Target, an ABM domain-containing protein from Sphingomonadales: MAFSFLSRFRIKGECEDEFLALAREMEVLAQQEPGTLHYKFFRLAEPGMFAVHESFVDQQADEAHMAYAHNRPLIARIVDCMDGAYERELLFDLEPHPKG
Starting binder, an antibody Fv with VH and VL chains: VH: EVQLVESGPALVKPTQTLTLTCSFSGFSLDDDFVEISWIRQPPGKALEWLALIFNLFGRDYITYSSSLKTRLTISKDTSKSQVVLTMTNMDPVDTATYYCARGIHVKGTMIFFLDLWGRGTLVTVSS VL: QPVLTQPPSASGTPGQRVTISCSGSSSNIGRYGASWYQQVPGTAPKLLIYGSGSRASGVPDRFSGSKSATSASLAISGLQSEDEADYYCAALDSSTNEGEVFGGGTKLTVL

A model of the two together, with the target as the first chain:
Amino acid sequence: MAFSFLSRFRIKGECEDEFLALAREMEVLAQQEPGTLHYKFFRLAEPGMFAVHESFVDQQADEAHMAYAHNRPLIARIVDCMDGAYERELLFDLEPHPKG
Amino acid sequence: EVQLVESGPALVKPTQTLTLTCSFSGFSLDDDFVEISWIRQPPGKALEWLALIFNLFGRDYITYSSSLKTRLTISKDTSKSQVVLTMTNMDPVDTATYYCARGIHVKGTMIFFLDLWGRGTLVTVSS
Amino acid sequence: QPVLTQPPSASGTPGQRVTISCSGSSSNIGRYGASWYQQVPGTAPKLLIYGSGSRASGVPDRFSGSKSATSASLAISGLQSEDEADYYCAALDSSTNEGEVFGGGTKLTVL
Repeated sequence: MAFSFLSRFRIKGECEDEFLALAREMEVLAQQEPGTLHYKFFRLAEPGMFAVHESFVDQQADEAHMAYAHNRPLIARIVDCMDGAYERELLFDLEPHPKG
Repeated sequence: EVQLVESGPALVKPTQTLTLTCSFSGFSLDDDFVEISWIRQPPGKALEWLALIFNLFGRDYITYSSSLKTRLTISKDTSKSQVVLTMTNMDPVDTATYYCARGIHVKGTMIFFLDLWGRGTLVTVSS
Repeated sequence: QPVLTQPPSASGTPGQRVTISCSGSSSNIGRYGASWYQQVPGTAPKLLIYGSGSRASGVPDRFSGSKSATSASLAISGLQSEDEADYYCAALDSSTNEGEVFGGGTKLTVL
């Protein structure tokens, strides 16, 4: 089953334009990554709040995505743009429900 | 003081497995985007990157040289302040000085670099 | 073909200015900049320049770096005999899933 999650985070106002450019670049690069099934950023209703929906063939594919040389500098810059911690919620297919 | 020191055998026979240890002090690998890389240099030749390990949000991430990835394993032991590289099926062409180096990034940028290098350890692969 | 190309050698006389080139591409130097490492014979590499133009701590201001969209350059002014060393450029490359890519190195001789 796919390894999927939604991460939510706040972006510093002074970084928002740069963050949007970084997010678009990461979405394009993700299309080329083996094992990355879905990778998309969203604006949330609260101003300054964003999310990313990520889905991978398995957990190892998520780990590979984080370690790719083309992603690492972009992720570091995005993390530096964040204001506070992020929240991650695992997503499971409706059927069957994962045990555990 | 921030230090890295490589240790391991000076001589390895062909087909044997090499195990190298990078012992570090004065910094933590649990800080986000702090990396340890392994780099080698055959005598008289250029530097070649082998592998790295870094932390982000409490998880370790690993990347290997694509040409060598089937032979390499990198791991860390935070309790001992060590990073270990294992390389299988050694061959005389693998004779080189092996370095560990710390990688960091400039906050607010996409700039990464190797700011601190160990002194290196020469590994000779010979019968 | 090497990802980053450096001349295999360079030379100068004491007091002069020498430049060492590093040819790359928009996927590496153009995107992420370059670092420069000095390796005195028999010793480990030492960081000189990061982010294309920033000097590492303790590096004399006679060392400077610059970049274009596809290349980087290291300049050494007021050349001194202790500058005789090997010099490596390095960069991340968005077309790979590896760590830093190193140039082939330039052996600098001080005549």

The site is mostly helical. It runs from Glu63 to Asp80 of the target, including the Tyr68-His70 loop, with Glu25, Met82, Tyr86 and Arg88 at its edges. It mixes nonpolar patches (Met66, Pro73-Leu74, Ile75-Ala76, Val79) with charges, notably Arg72, Arg77 and Asp80. In the starting binder, VH supplies most of the contacts: Phe33, Phe54, Phe57 and Phe112 cover the helices, and Glu35 forms a salt bridge with target Arg72. VL adds a salt bridge from Arg31 to target Glu25 and smaller contacts around Tyr68, His70 and Pro73.

Binder residues carry a VH or VL label and are numbered sequentially along each chain. The structures and the binding effects are all computed, not measured, and either could be wrong.

The first variant carries VH p.Met110Leu, in CDR-H3. Met110 lies against target Pro73 and Leu74. Modelled in complex with the target, the variant is seemingly no different as a binder, so the parent sequence stands. Leu110 covers the same two residues, probably because one flexible nonpolar side chain substitutes well for another here.

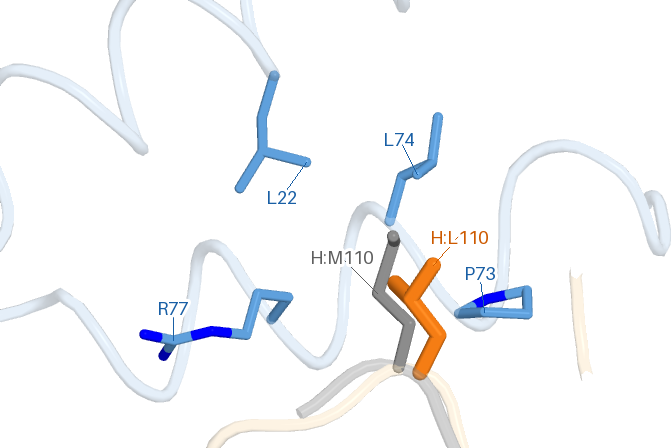
VH p.Met110Leu near target Leu22, Pro73, Leu74 and Arg77, with the old side chain in gray, the new one in orange and the target in blue. These views use one predicted model apiece and draw its polar contacts as dashes; some don't hold up in repeat predictions, and the text doesn't count them.

The next variant combines three VL mutations: p.Arg31Tyr, p.Asp93Leu and p.Glu98His. Arg31 holds target Glu25 in a salt bridge, Asp93 grazes Ala69, and Glu98 lightly touches Ala69 and Arg72. Together, the three mutations are predicted to weaken binding greatly, and the parent sequence is kept. The model cannot place this variant reliably, so its new contacts cannot be read. Tyrosine carries no charge to pair with Glu25, which may be part of the problem, but the three changes are not separated.

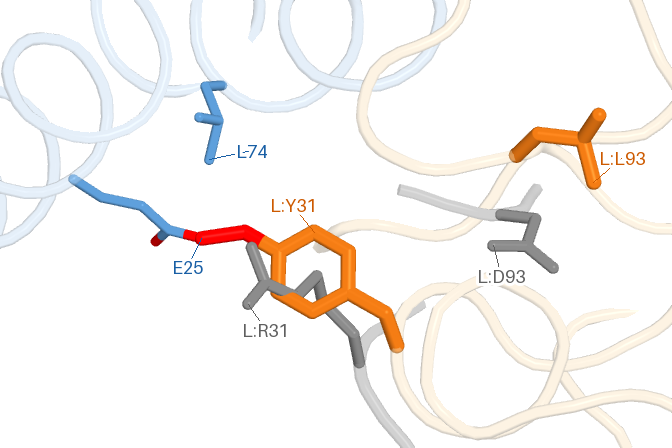
VL p.Arg31Tyr and p.Asp93Leu, shown with target Glu25 and Leu74.

VL p.Thr96Val changes a CDR-L3 residue that makes only light contact with target Ala69 and His70. With this mutation, the binder is predicted to hold the target more firmly, and Val96 joins the parent sequence. Val96 itself keeps only a light touch on Ala69. Elsewhere, VH Lys107 gains a salt bridge with target Asp80, and the VL Asn97 side chain hydrogen-bonds to the backbone of Ala69. A nonpolar side chain plausibly suits Ala69 better than a polar one.

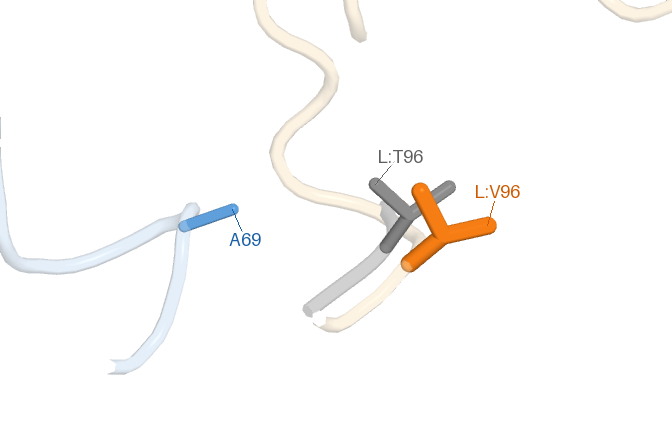
VL p.Thr96Val beside target Ala69.

Two VH mutations come next: p.Asp32Asn in CDR-H1, where Asp32 has no steady partner on the target, and p.Met110Leu again, at the residue resting on Pro73 and Leu74. This variant is predicted to bind the target more tightly than the parent sequence, and both mutations are carried forward. Asn32 now lightly touches target Val79, and Leu110 reaches Arg77 as well as its earlier partners, while the Lys107 salt bridge with Asp80 disappears. Losing a negative charge beside nonpolar Val79 may help. Leucine at 110 looked neutral on its own, which points towards Asn32, but the pair is not split in this background.

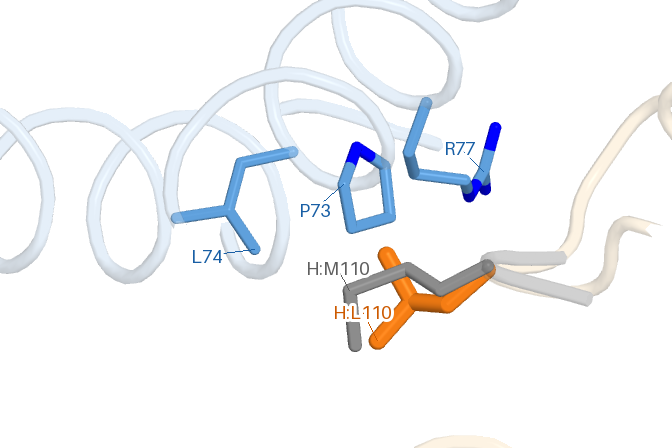
VH p.Met110Leu with target Pro73, Leu74 and Arg77.

Another variant joins VH p.Leu52Ser, VH p.Leu110Phe and VL p.Leu92Tyr. Leu52 lightly touches target Arg72, Leu110 covers Pro73, Leu74 and Arg77, and VL Leu92 sits on Pro73. The model says this combination weakens the interface with the target, so the parent sequence is unchanged. Ser52 loses its contact, yet Phe110 adds Leu22 to its partners, and VL Tyr92 keeps Pro73 while gaining contact and a hydrogen bond with Arg72. The contacts that remain or appear do not explain the decline; the lost nonpolar side chain at VH 52 is one possible contributor.

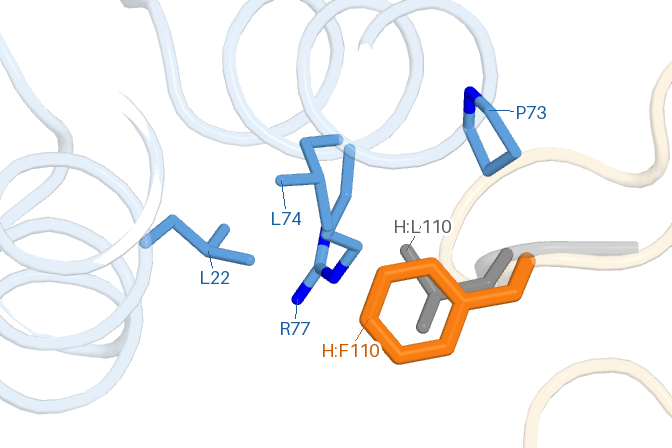
VH p.Leu110Phe among target Leu22, Pro73, Leu74 and Arg77.

VH p.Leu56Val, VL p.Asn97Asp and VL p.Glu100Tyr are then tried together. Leu56 lies on target Met66, Asn97 contacts Tyr68 and hydrogen-bonds to the backbone of Ala69, and Glu100 has no steady partner. Under these three mutations, binding to the target is predicted to be better, and all three enter the parent sequence. Val56 keeps Met66, Asp97 retains only light contact with Tyr68 and Ala69, and Tyr100 grazes Arg72. VH Asn32 now rests firmly on Val79 and VH Phe112 reaches Arg72, although VH Phe33 leaves Arg72 and the salt bridge from VH Arg59 to Glu63 is lost. An aromatic ring near a positively charged arginine is generally favorable, so Tyr100 may contribute, but no single mutation can be credited.

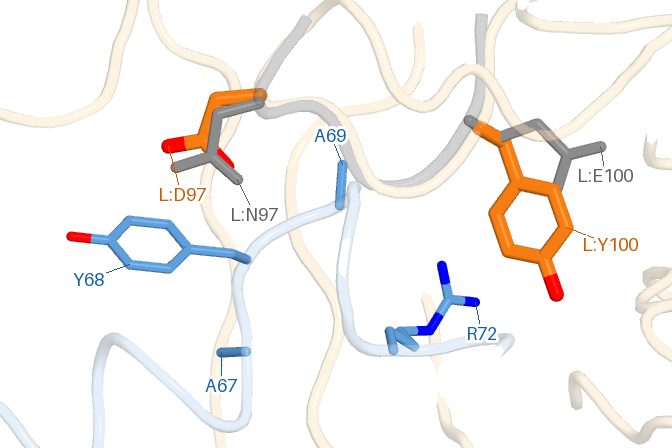
VL p.Asn97Asp and p.Glu100Tyr around target Ala67, Tyr68, Ala69 and Arg72.

Three VH mutations follow: p.Leu52Val, p.Tyr61Phe and p.Gly108Leu. Leu52 brushes target Arg72, Tyr61 covers Glu63 and Met66, and the backbone of Gly108 hydrogen-bonds to Arg77 and Asp80. Modelled with the target, this variant is seemingly a much weaker binder, and the parent sequence stays. Phe61 keeps its partners, but Val52 loses Arg72, and Leu108 rests on Arg77 without either backbone hydrogen bond. VH His105 also loses its hydrogen bond to Asp80. The lost polar contacts around position 108 are the likeliest reason, though the group is not separated.

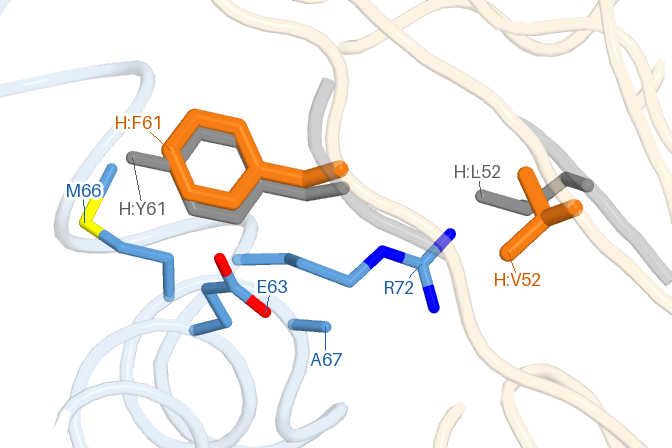
VH p.Tyr61Phe and p.Leu52Val with target Glu63, Met66, Ala67 and Arg72.

VL p.Ser94Leu stands alone. Ser94, in CDR-L3, sits against target His70. The mutation is predicted to weaken binding, and serine is retained. Leu94 still covers His70, and VL Asp97 even gains a hydrogen bond to the backbone of Ala69, so the contacts do not account for the loss. A larger, nonpolar side chain may simply be a poor match for polar His70.

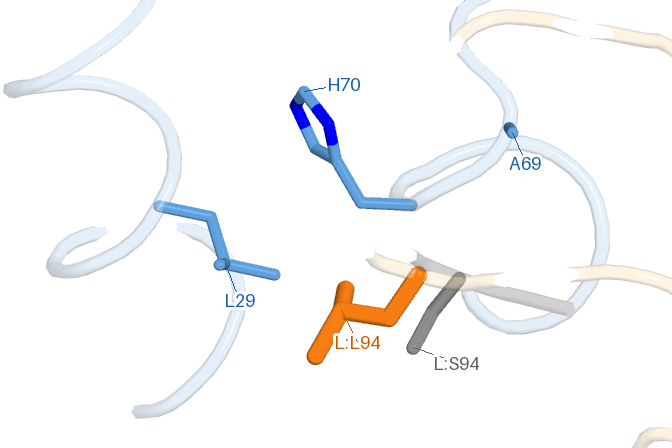
VL p.Ser94Leu near target Leu29, Ala69 and His70.

The following variant has VH p.Phe33Thr, VH p.Glu35Asp and VL p.Ser94Trp. Phe33 covers target Ile75, Ala76 and Val79, Glu35 forms the salt bridge with Arg72, and Ser94 meets His70. With these mutations, the binder is predicted to hold the target far less firmly, and none is adopted. No dependable placement emerges, so the new contacts are unknown. Threonine offers much less nonpolar surface than phenylalanine, a plausible cost, but the other two changes may matter as much.

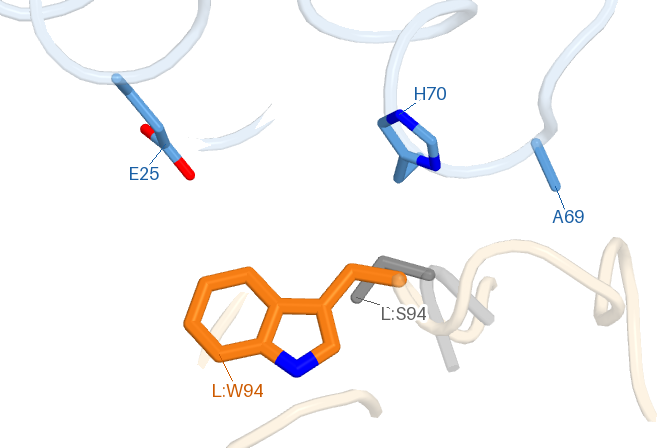
VL p.Ser94Trp with target Glu25, Ala69 and His70.

VH p.Phe33Gly tests the same CDR-H1 position by itself, removing the ring that lies on target Ile75, Ala76 and Val79. This variant is predicted to bind the target less tightly than the parent sequence, which keeps Phe33. Gly33 has no steady contact, and VH His105 loses its hydrogen bond to Asp80. With only one mutation present, the loss can be assigned to position 33, probably through the missing nonpolar cover.

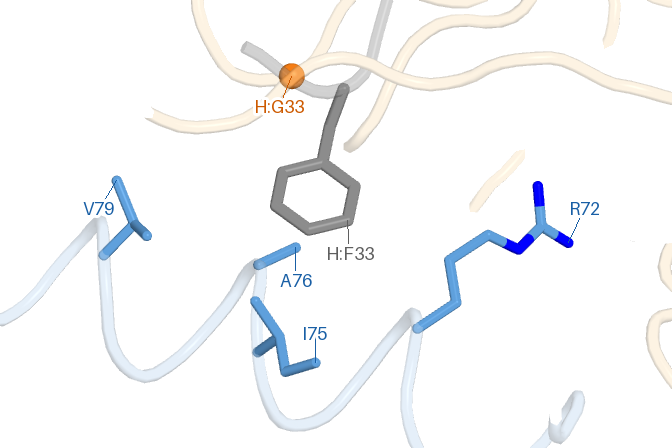
VH p.Phe33Gly facing target Arg72, Ile75, Ala76 and Val79.

VH p.Gly108Asp and p.Leu110Met return to CDR-H3. The backbone of Gly108 hydrogen-bonds to target Arg77 and Asp80, and Leu110 covers Pro73, Leu74 and Arg77. The model says the pair leaves the interface with the target about as strong as before, so the parent sequence is unchanged. Asp108 gains a salt bridge with Arg77 and keeps its backbone hydrogen bond to Asp80, but places like charge near that same Asp80. Attraction and repulsion may roughly cancel. Met110 keeps all of Leu110's partners.

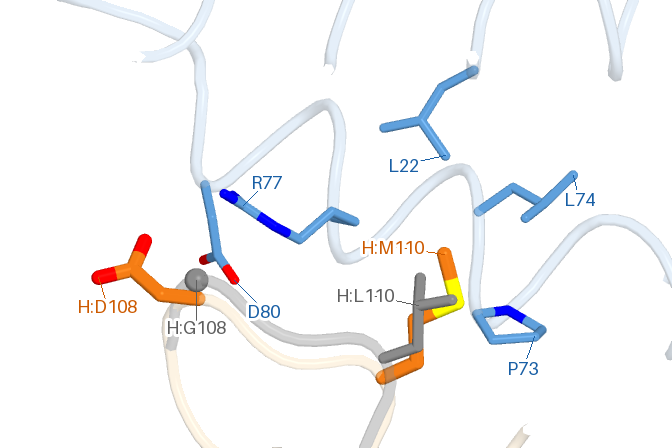
VH p.Leu110Met and p.Gly108Asp beside target Leu22, Pro73, Leu74, Arg77 and Asp80.

VH p.Arg59Tyr is paired with VL p.Arg31Tyr. VH Arg59 lies along target Arg88 despite their like charges, and VL Arg31 forms the salt bridge with Glu25. Under this pair, binding to the target is predicted to be far worse, and both arginines stay. Tyr59 still covers Arg88, while Tyr31 only grazes Glu25. Elsewhere, the backbone hydrogen bond from VH Gly108 to Arg77 and the contact of VH Leu110 with Leu74 are lost. The missing charge pair at Glu25 is a reasonable suspect, though VH 59 cannot be excluded.

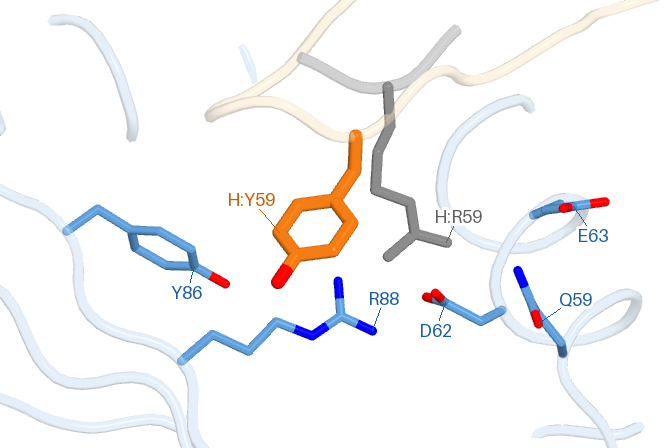
VH p.Arg59Tyr with target Gln59, Asp62, Glu63, Tyr86 and Arg88.

Next come VH p.Thr109Tyr, VL p.Ser94Leu and VL p.Tyr100Trp. Thr109 lightly touches target Arg77 and Asp80, Ser94 sits on His70, and Tyr100 grazes Arg72. Modelled with the target, the variant is seemingly a much weaker binder, and the parent sequence holds. Its placement is unreliable, so no new contacts can be described. Ser94Leu is already predicted to be unfavorable alone; the larger side chains at the other two positions may add to the cost, but their shares are unknown.

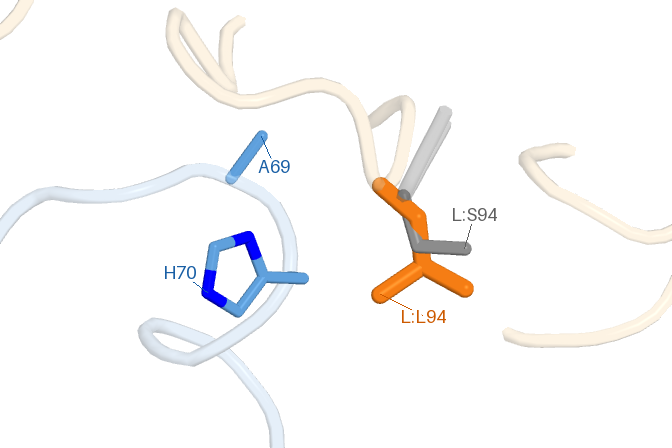
VL p.Ser94Leu, laid onto the earlier design's pose, near target Ala69 and His70.

VH p.Glu35Asn and p.Leu110Lys alter the partner of target Arg72 and the residue covering Pro73, Leu74 and Arg77. Together they are predicted to weaken binding severely, and neither is kept. Again the model gives no trustworthy placement. Asparagine cannot form the salt bridge with Arg72, and lysine brings positive charge close to Arg77; either could be responsible.

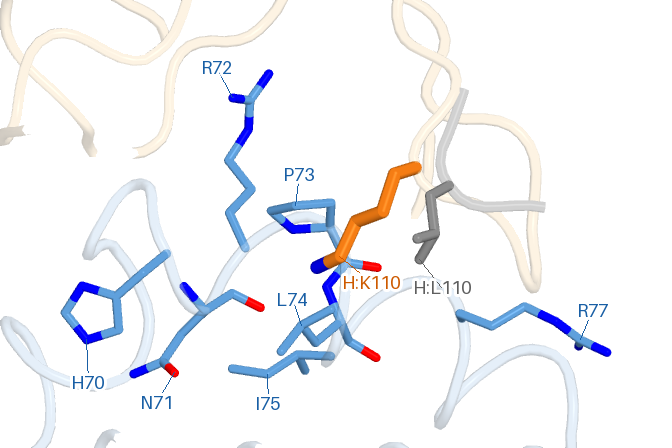
VH p.Leu110Lys, laid onto the earlier design's pose, with target His70, Asn71, Arg72, Pro73, Leu74, Ile75 and Arg77.

Another variant carries VH p.Phe54Tyr, VH p.Phe112Tyr and VL p.Val96Phe. Phe54 rests on target Arg72, Phe112 covers Arg72, Pro73 and Ala76, and Val96 lightly touches Ala69. With these mutations, the binder is predicted to hold the target much less firmly, and the parent sequence remains. Tyr54 gains a side-chain hydrogen bond to the backbone of Met66, and Tyr112 gains one to the backbone of Arg72 but loses Ala76. Phe96 still only grazes Ala69, and VH Asn32 leaves Val79. The added hydrogen bonds make the result hard to explain; burying extra polar groups may cost more than they return.

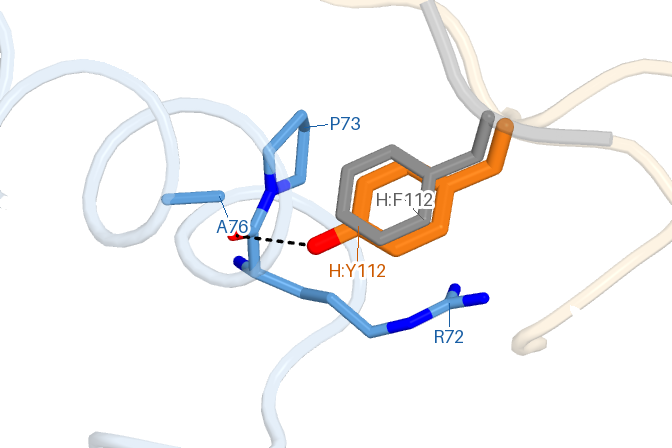
VH p.Phe112Tyr against target Arg72, Pro73 and Ala76.

The best design overall is the parent sequence established by VH p.Leu56Val, VL p.Asn97Asp and VL p.Glu100Tyr. It also carries VH p.Asp32Asn, VH p.Met110Leu and VL p.Thr96Val, and is predicted to bind far better than the starting binder.

Best design: VH: EVQLVESGPALVKPTQTLTLTCSFSGFSLDDNFVEISWIRQPPGKALEWLALIFNVFGRDYITYSSSLKTRLTISKDTSKSQVVLTMTNMDPVDTATYYCARGIHVKGTLIFFLDLWGRGTLVTVSS VL: QPVLTQPPSASGTPGQRVTISCSGSSSNIGRYGASWYQQVPGTAPKLLIYGSGSRASGVPDRFSGSKSATSASLAISGLQSEDEADYYCAALDSSVDEGYVFGGGTKLTVL

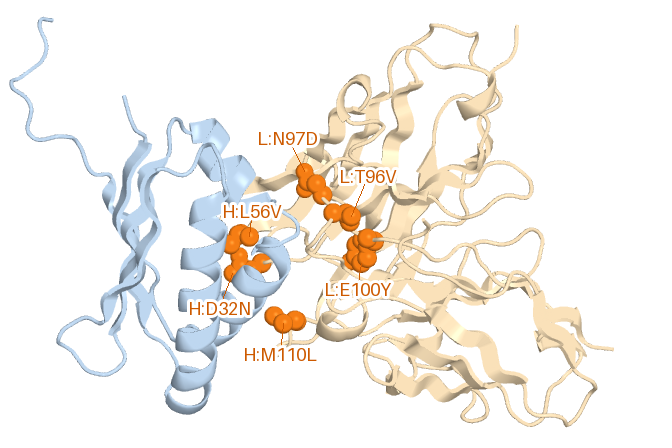
The whole complex, with the target in pale blue, the binder in pale orange and the side chains that differ from the start as orange spheres.

For this target, the predictions favor a largely nonpolar VH surface with a few well-placed charges. VH Phe33 is the clearest anchor: over Ile75, Ala76 and Val79, its ring is worth keeping. VH 110 wants a nonpolar side chain over Pro73 and Leu74. Leucine and methionine appear interchangeable, while phenylalanine and lysine occur only in weaker combinations. VH Phe54 and Phe112 are best left as phenylalanine for now, since their tyrosine versions were tested only together and alongside another change.

Charge matters at the edges. VH Glu35 opposite Arg72 and VL Arg31 opposite Glu25 are sensible to preserve, because every variant that alters either is predicted to be much weaker, though always with other mutations present. At VH 108, it seems wise to protect the backbone hydrogen bonds: aspartate is tolerated alongside Met110, whereas leucine appears in a much weaker group.

On VL, a small polar serine at 94 suits His70 better than leucine, and tryptophan has no support. Valine at 96 is favored beside Ala69. VH Asn32, VH Val56, VL Asp97 and VL Tyr100 belong to favorable combinations, but their separate contributions remain open. The main things to avoid are stripping nonpolar cover from the helix, removing charge partners, and assuming that more contacts or hydrogen bonds mean stronger predicted binding.